The surface this antibody covers is built around a helix on a putative DNA-binding protein from Chitinophagaceae. Greasy side chains from that helix and a neighbor form a patch, bordered by charged residues and a loop with exposed backbone. All the structures and binding outcomes here come from computation, and none has been measured.

The target sequence: MAKHVIDRLDRLDNLIRTKSTGTPQDLANKLNISRSTLYEYIGLLKSMGAPISFCRRRNSFYYEVEGKFHFNFKAS

The starting antibody variable domains: VH: QVQLQESGGDLVKPGGSLRLSCAASGFASDFDPMNWVRQAPGKGLEWLSSIVQILGNINYADSVKGRFTISRDNAKNSLYLQMNSLRAEDTAVYYCARTNTSGGKGYGFHYWGQGTLVTVSS VL: QSALTQPPSASGSPGQSVTISCTGTSSDVGRAVYISWYQQHPGKAPKLMIYENSKRASGVPDRFSGSKSGNTASLTVSGLQAEDEADYFCSSVLGGGKEVFGGGTKLTVL

Predicted structure:
């Protein structure tokens, strides 16, 4: 369960960073999730400090400040 | 609607330990970040720690790193703060606070408990 | 170490507007970082007023507004009312996942 979420978040990060998401529906389809789940993922990334906007001209979500997430296993 | 209730605040002596709990009711998931924030009497808010369970991300303020441990039990819908080596300056009201990620909402603590008082005094 | 700086106090008369500033003091805060604003009445838990720099939280009157320009965020309270007398805190997520609150501003309605 957690591995599938981490994999989708990693892909979402890459798509936002490369400005390759498409519309919100396109992105949900690419990630094989609902739009509701997509917006929860976007909310999580924002809550971790990434400013995310949508550009109608590029038809993509993008980071307002360049950055990258690193989703890694962490031993406690 | 999400409701948060802190418990476990008490009077303890310096060097002692205390465990705070925060029970959540309503919808809760591994996904939403949860936090501890404290406020010393007459002072401002101080963020202490956050956990995003699904990612394994845990962060601490420098003032408590090494002494406090955050943990979360999603089966019990509960957040914990283990506080060791307590000092007089740890005297405060301790709040649990939660982000709401639904609908793409971003950074912000949308839900707060009412707080639990910890007093550290000889 | 990065910090958010707020004036310790602000005041205005009923019906006037007051703006409270929140300024980042390090390179970690100098870029487009999300700022939130909280209101706190004495003895109560904080209440989220503004998130993502300018979005009002649910139930917050439209006389509360937020903005951000460069390193400085602003909370403006227009049409001041007696119940607006409270402490106001800004906050942000810094690089590395640490979060910070400003020192707070005591708003007095004269």
């Amino acid at each position: 369960m957690a591995k599938h979420v981490i994999d989708r978040l990693d892909r979402l990060d890459n798509l936002i960073r490369t400005k390759s998401t498409g519309t919100p529906q396109d992105l949900a389809n690419k990630l094989n999730i609902s739009r509701s789940t997509l917006y929860e993922y976007i909310g999580l990334l924002k809550s971790m400090g990434a400013p995310i906007s949508f550009c109608r001209r590029r038809n993509s979500f993008y980071y307002e400040v360049e950055g990258k997430f690193h989703f890694n296993f962490k031993a406690s | 609607q999400v409701q948060l209730q802190e418990s476990g605040g008490d009077l303890v002596k310096p060097g002692g330990s205390l465990r705070l709990s925060c029970a959540a009711s309503g919808f809760a998931s591994d996904f939403d970040p949860m936090n501890w924030v404290r406020q010393a009497p007459g002072k401002g808010l101080e963020w202490l720690s956050s956990i995003v369970q699904i990612l394994g991300n845990i962060n601490y303020a420098d003032s408590v790193k090494g002494r406090f441990t955050i943990s979360r039990d999603n089966a019990k819908n509960s957040l914990y703060l283990q506080m060791n080596s307590l000092r007089a300056e740890d005297t405060a009201v301790y709040y649990c606070a939660r982000t709401n990620t639904s609908g793409g909402k971003g950074y912000g603590f949308h839900y707060w408990g009412q707080g639990t008082l910890v007093t550290v005094s000889s | 170490q990065s910090a958010l700086t707020q004036p310790p106090s602000a005041s205005g008369s009923p019906g006037q507007s007051v703006t409270i500033s929140c300024t980042g003091t390090s390179s970690d805060v100098g870029r487009a970082v999300y700022i939130s604003w909280y209101q706190q009445h004495p003895g109560k838990a904080p209440k989220l007023m503004i998130y993502e720099n300018s979005k009002r939280a649910s139930g917050v009157p439209d006389r509360f507004s937020g903005s951000k320009s460069g390193n400085t965020a602003s909370l403006t309270v227009s049409g001041l009312q007696a119940e607006d007398e409270a402490d106001y805190f800004c906050s942000s997520v810094l690089g590395g996942g640490k979060e910070v609150f400003g020192g707070g501003t005591k708003l007095t309605v004269l």

Numbering runs sequentially along each chain. Antibody residues are marked heavy or light, and unmarked residues belong to the target.

At the start, heavy Phe31, Pro33, Val52 and Leu55 gather around Leu44, with heavy Leu55 also reaching Leu9, Met48 and Phe71. The heavy CDR3 loop lies along the helix from Tyr39 to Lys46. Light Glu52 forms a salt bridge with Lys46, and light Tyr34 sits against Pro51.

After heavy G104W + light V93Y, the binder is predicted to hold the target far more loosely than the starting design does. The tryptophan packs against Tyr39, Ile42 and Phe61, but the backbone hydrogen bond from heavy Gly104 to Tyr39 disappears. Light Tyr93 adds Met48 to its contact with Gly49. Extra packing does not rescue the pair, and either substitution could be costly.

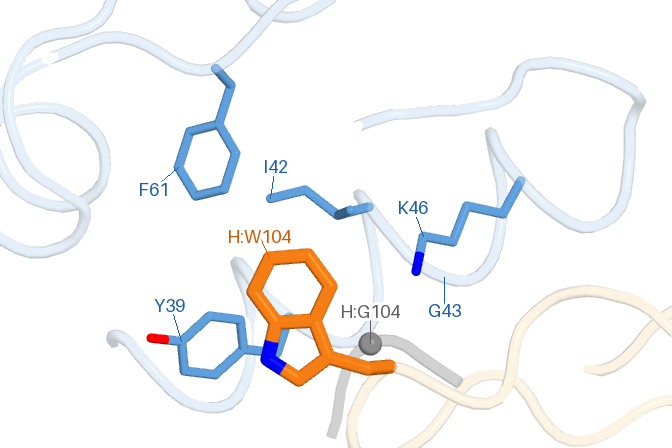
Heavy G104W near Tyr39, Ile42 and Phe61, with the old side chain gray, the new one orange and target residues blue. Each close-up shows one of several predicted models, with close polar atoms joined by dashes; only those that persist from model to model count as bonds in the text.

Introduced into the starting design, heavy L55I + light A32I produces no net change in predicted binding. The branched heavy Ile55 keeps Met48 and trades Leu9, Leu44 and Phe71 for Ile6, while light Ile32 finds no steady partner. Heavy Tyr107 gains contacts with Lys46 and the Ala50 backbone, which may offset the lost packing.

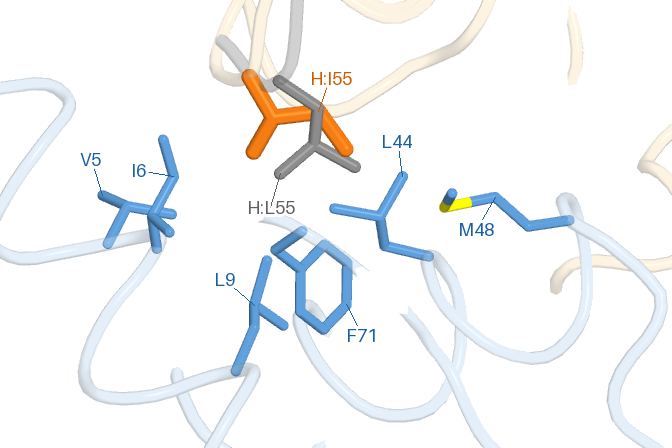
Heavy L55I among Ile6, Leu9, Leu44, Met48 and Phe71.

The next mutant is heavy G104Y, and the computed outcome is a decline. Like tryptophan, tyrosine packs on Tyr39 and keeps the hydrogen bond to Lys46, but gives up the backbone bond to Tyr39. Glycine probably lets this loop approach the helix in a way that bulky residues cannot.

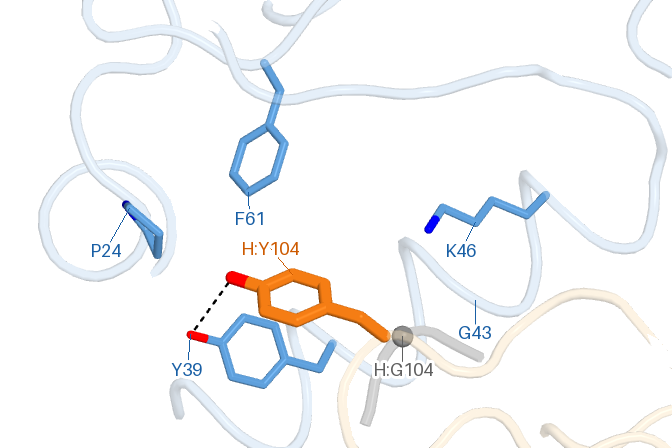
Heavy G104Y beside Tyr39, Gly43 and Lys46.

With heavy N57R, the modelled grip is about as tight as before. The asparagine in heavy CDR2 only grazes Met48, whereas arginine packs against it and hydrogen bonds to the His70 backbone. Perhaps pinning down a long, flexible side chain costs as much as these contacts return.

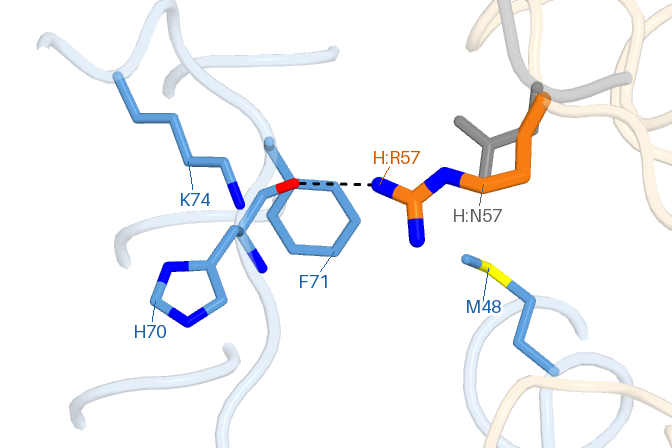
Heavy N57R near Met48, His70 and Phe71.

Heavy T101W + heavy Y107L produces a large loss in predicted binding. Heavy Thr101 had rested on Glu40, Gly43 and Leu44, and heavy Tyr107 had brushed Lys46 and Ser47. The mutant cannot be placed reliably on the target, so its contacts are unknown. Tryptophan may simply be too big to lie so close to the helix.

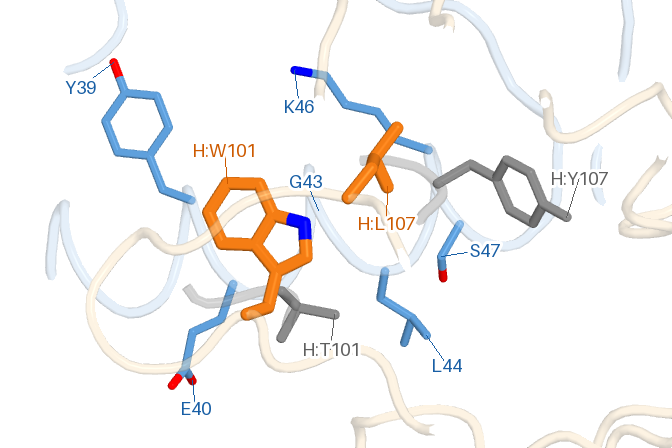
Heavy T101W + heavy Y107L with the target helix from Tyr39 to Ser47.

For heavy T99D + light R31E, the prediction is a decline. Heavy position 99 remains barely in reach of Ser47, while light CDR1 loses the arginine's packing on Val65. Both substitutions make the binder more negative, which may be unwelcome near Glu40 and Glu64, though their effects cannot be separated.

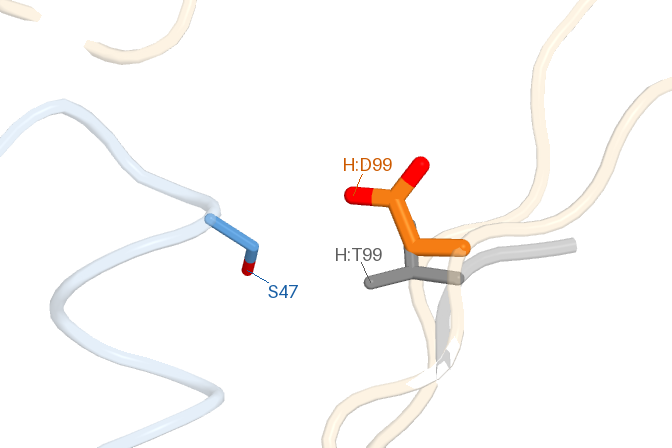
Heavy T99D beside Ser47.

After heavy T99I + light K55S, the binder is expected to hold on about as tightly as the starting design. Isoleucine packs on Ser47, and serine removes a positive charge from beside Lys46. Both look helpful, but heavy Pro33 leaves Leu44 and heavy Asp32 approaches the like-charged Glu40, possibly cancelling any benefit.

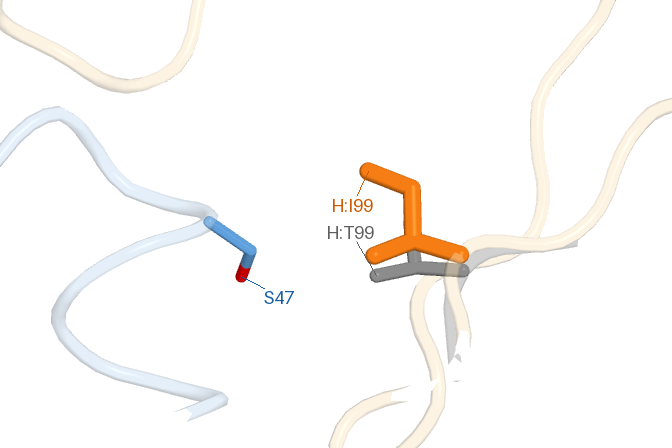
Heavy T99I next to Ser47.

Introducing heavy F31T + heavy Y107R produces no net change in computed binding. The smaller threonine in heavy CDR1 keeps Tyr41 but loses Glu40 and Leu44. Arginine packs along Lys46 and hydrogen bonds to the Ser47 backbone, so one loop may be recovering what the other gives up.

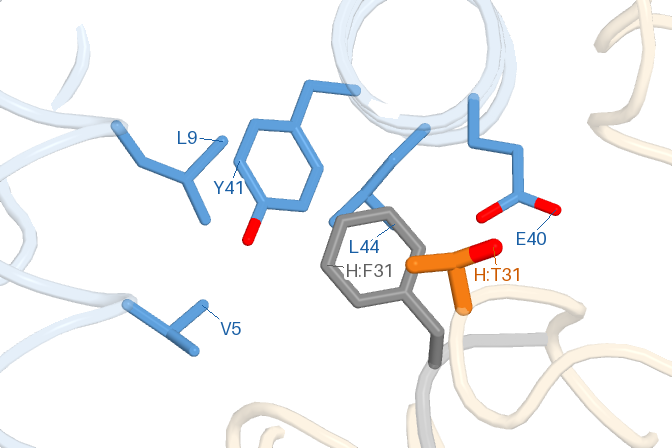
Heavy F31T near Glu40, Tyr41 and Leu44.

The binder next receives heavy V52I + light G96N, and the predicted outcome is an improvement. Isoleucine, one carbon larger than valine, keeps Leu44 and now reaches Met48 as well. Light position 96 has no stable contact in either form. Better filling of the greasy patch is the likelier explanation, although neither substitution is tested alone. Both are carried forward in the best design so far.

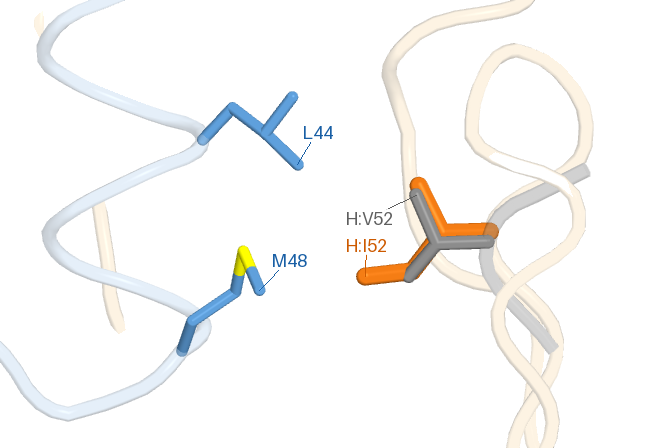
Heavy V52I against Leu44 and Met48.

After heavy N57D + heavy G103L, the modelled hold is looser than that of the best design so far. Aspartate loses the faint contact with Met48, and leucine skims Tyr39 just as glycine did. These small differences do not explain the loss, though replacing a glycine could restrict the loop.

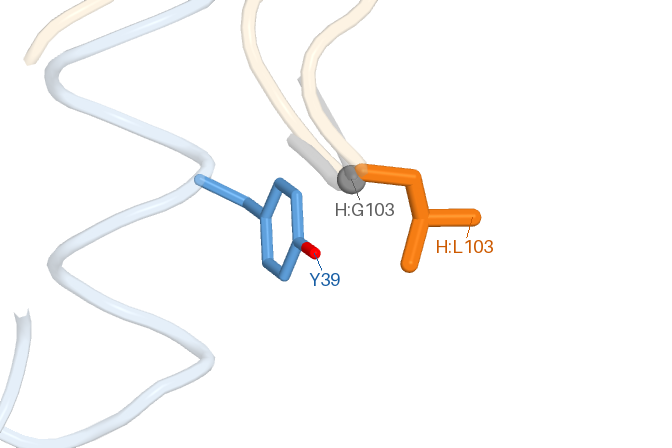
Heavy G103L near Tyr39.

Introduced into the best design so far, light Y34F produces a gain in predicted binding. Without its hydroxyl, the ring gives up a hydrogen bond to the backbone of target Ile52, and it packs on Pro51 and Glu64 instead of Pro51 and Lys46. Meanwhile heavy Tyr107 settles against Lys46, heavy Pro33 meets Ser47, heavy Gly106 bonds backbone to backbone with Ser47, and light Lys55 no longer sits close to Lys46. The hydroxyl may have been obstructing a better overall fit. This substitution is kept too.

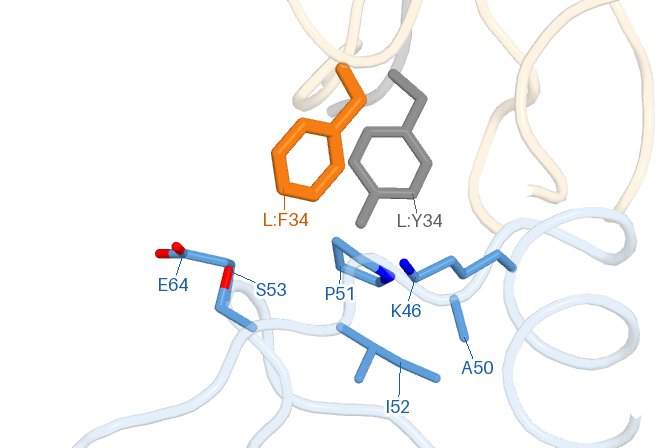
Light Y34F near target Lys46, Pro51, Ile52 and Glu64.

The next substitution is light V93I, and the computed result is a decline. The longer side chain in light CDR3 moves from Gly49 to Met48. Heavy Pro33 and Gly106 lose Ser47, and heavy Tyr107 loses its packing on Lys46, undoing much of the previous rearrangement. Valine seems the better size here, consistent with the earlier loss in the mutant carrying tyrosine.

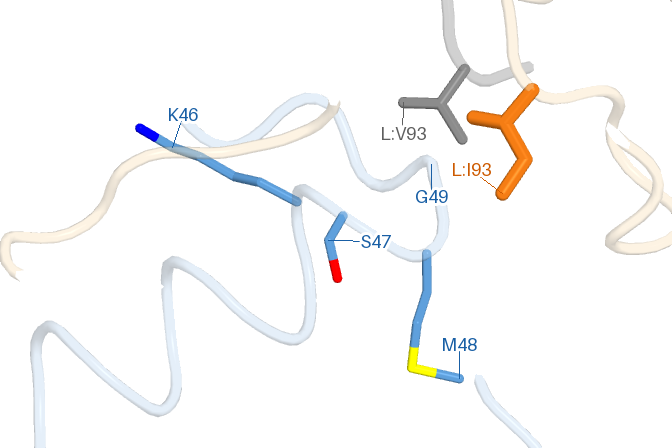
Light V93I beside Met48 and Gly49.

After heavy N57R, now on this newer background, the binder is predicted to hold on about as tightly as the best design so far. Arginine again reaches the His70 backbone, this time without packing on Met48, and again the extra hydrogen bond brings no advantage.

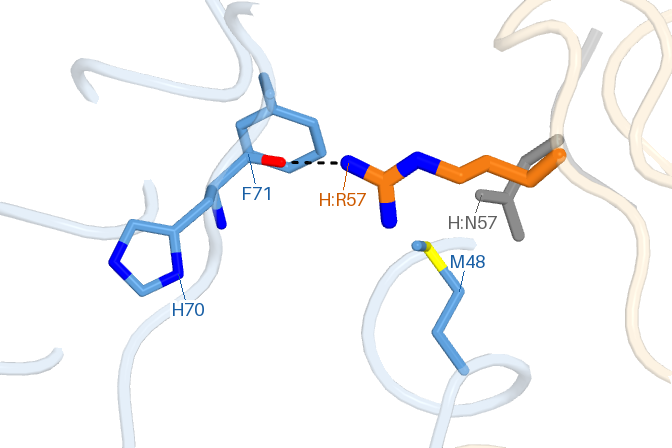
Heavy N57R with Met48, His70 and Phe71.

Heavy N57G produces no net change in modelled binding. Removing the side chain sacrifices only a glancing contact with Met48. Since both glycine and arginine are tolerated, this position appears to contribute little.

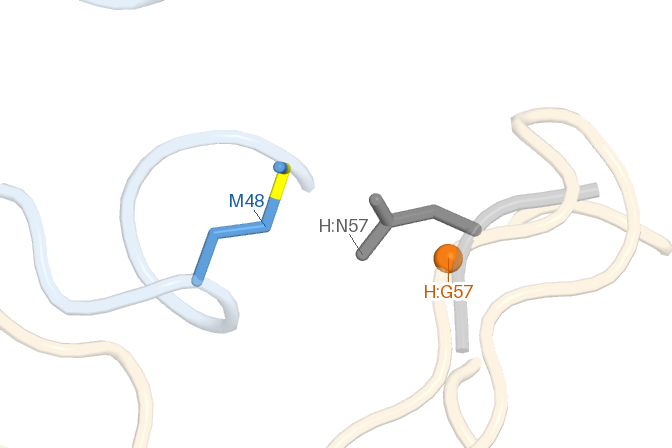
Heavy N57G near Met48.

With heavy G103R + heavy Y107F, the expected outcome is a decline. In the best design so far, heavy Tyr107 packs on Lys46 and hydrogen bonds to the target backbone at Ala50 and Ile52. Phenylalanine loses those bonds and hardly meets Lys46, and the heavy Gly106 bond to Ser47 goes too. Arginine only brushes Tyr39. The missing hydroxyl is one suspect, but this is also another weakened mutant lacking heavy Gly103.

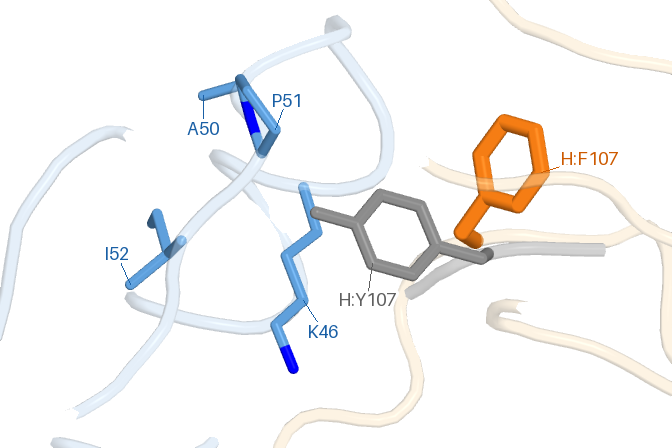
Heavy Y107F near target Lys46, Ala50, Pro51 and Ile52.

After light D28S + light G95R, the predicted hold is looser than that of the best design so far. The original residues lightly touch Val65 and Gly49 respectively, and neither replacement finds a lasting contact. Light Phe34 also slips off Glu64, hinting that these positions help shape the light-chain loops.

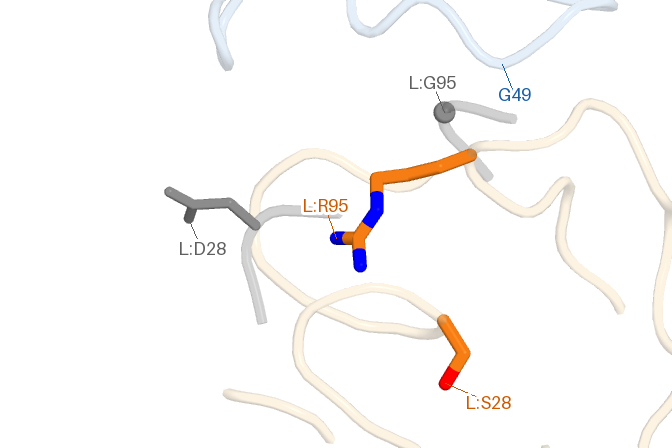
Light D28S + light G95R with Gly49.

Introducing heavy T101W + heavy G106E produces a loss in computed binding. Neither new side chain engages the target. Threonine's packing on Gly43 and Leu44 vanishes, as do the hydrogen bonds from heavy Gly106 to Ser47 and from heavy Gly104 to Tyr39 and Lys46. The enlarged loop apparently no longer fits along the helix.

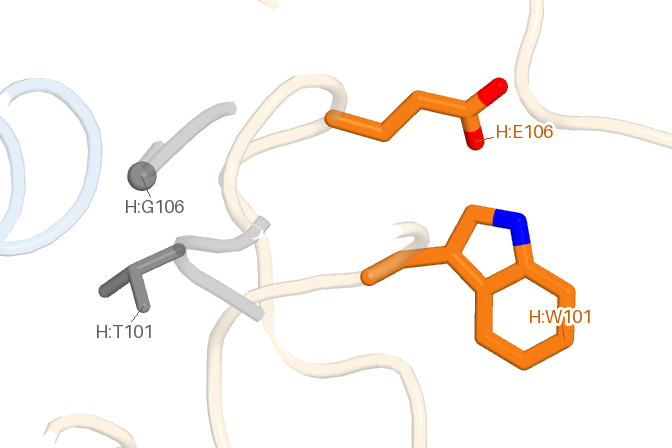
Heavy T101W + heavy G106E with the old binder laid onto the new pose, where no target residue is close enough to draw.

For heavy L55V + heavy Y107T, the predicted outcome is no change. Valine keeps Met48 and exchanges Leu9 and Leu44 for Phe71. Threonine still packs on Lys46 but loses the bonds to target Ala50 and Ile52. Those bonds therefore look dispensable in this combination, a reason not to blame the earlier phenylalanine mutant's loss on its missing hydroxyl alone.

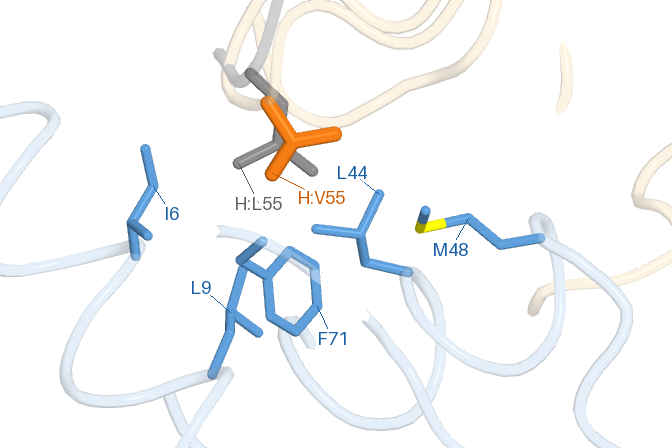
Heavy L55V among Leu9, Leu44, Met48 and Phe71.

The best design overall carries heavy V52I + light G96N + light Y34F. It has a confidently modelled interface and is predicted to bind better than the start.

Its sequence: VH: QVQLQESGGDLVKPGGSLRLSCAASGFASDFDPMNWVRQAPGKGLEWLSSIIQILGNINYADSVKGRFTISRDNAKNSLYLQMNSLRAEDTAVYYCARTNTSGGKGYGFHYWGQGTLVTVSS VL: QSALTQPPSASGSPGQSVTISCTGTSSDVGRAVFISWYQQHPGKAPKLMIYENSKRASGVPDRFSGSKSGNTASLTVSGLQAEDEADYFCSSVLGNGKEVFGGGTKLTVL

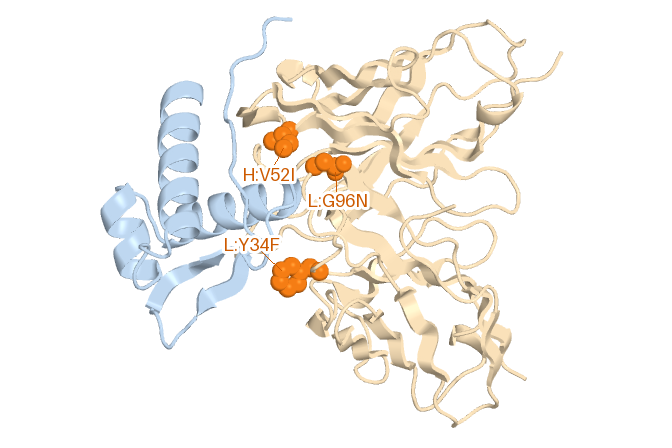
The final complex, with the target pale blue, the binder pale orange and the side chains that differ from the start as orange spheres.

For this target, the predictions favor hydrophobic cover over Leu44 and Met48: isoleucine at heavy 52 and an aliphatic side chain at heavy 55, with heavy Phe31 alongside. They favor a slim heavy CDR3, with threonine at 101 and glycines at 103, 104 and 106, so that its backbone can hydrogen bond to Tyr39, Lys46 and Ser47. The case is clearest for heavy Gly104, as the others change only in pairs. Heavy 107 packs on Lys46 in the best design, but need not be aromatic.

On the light chain, the predictions favor phenylalanine over tyrosine at 34, against Pro51, and a compact valine at 93, against Gly49. Light Glu52 supplies the salt bridge to Lys46, though its importance is untested. The things to avoid are bulk where heavy CDR3 hugs the helix, a larger residue at light 93, and counting on extra hydrogen bonds at peripheral positions such as heavy 57.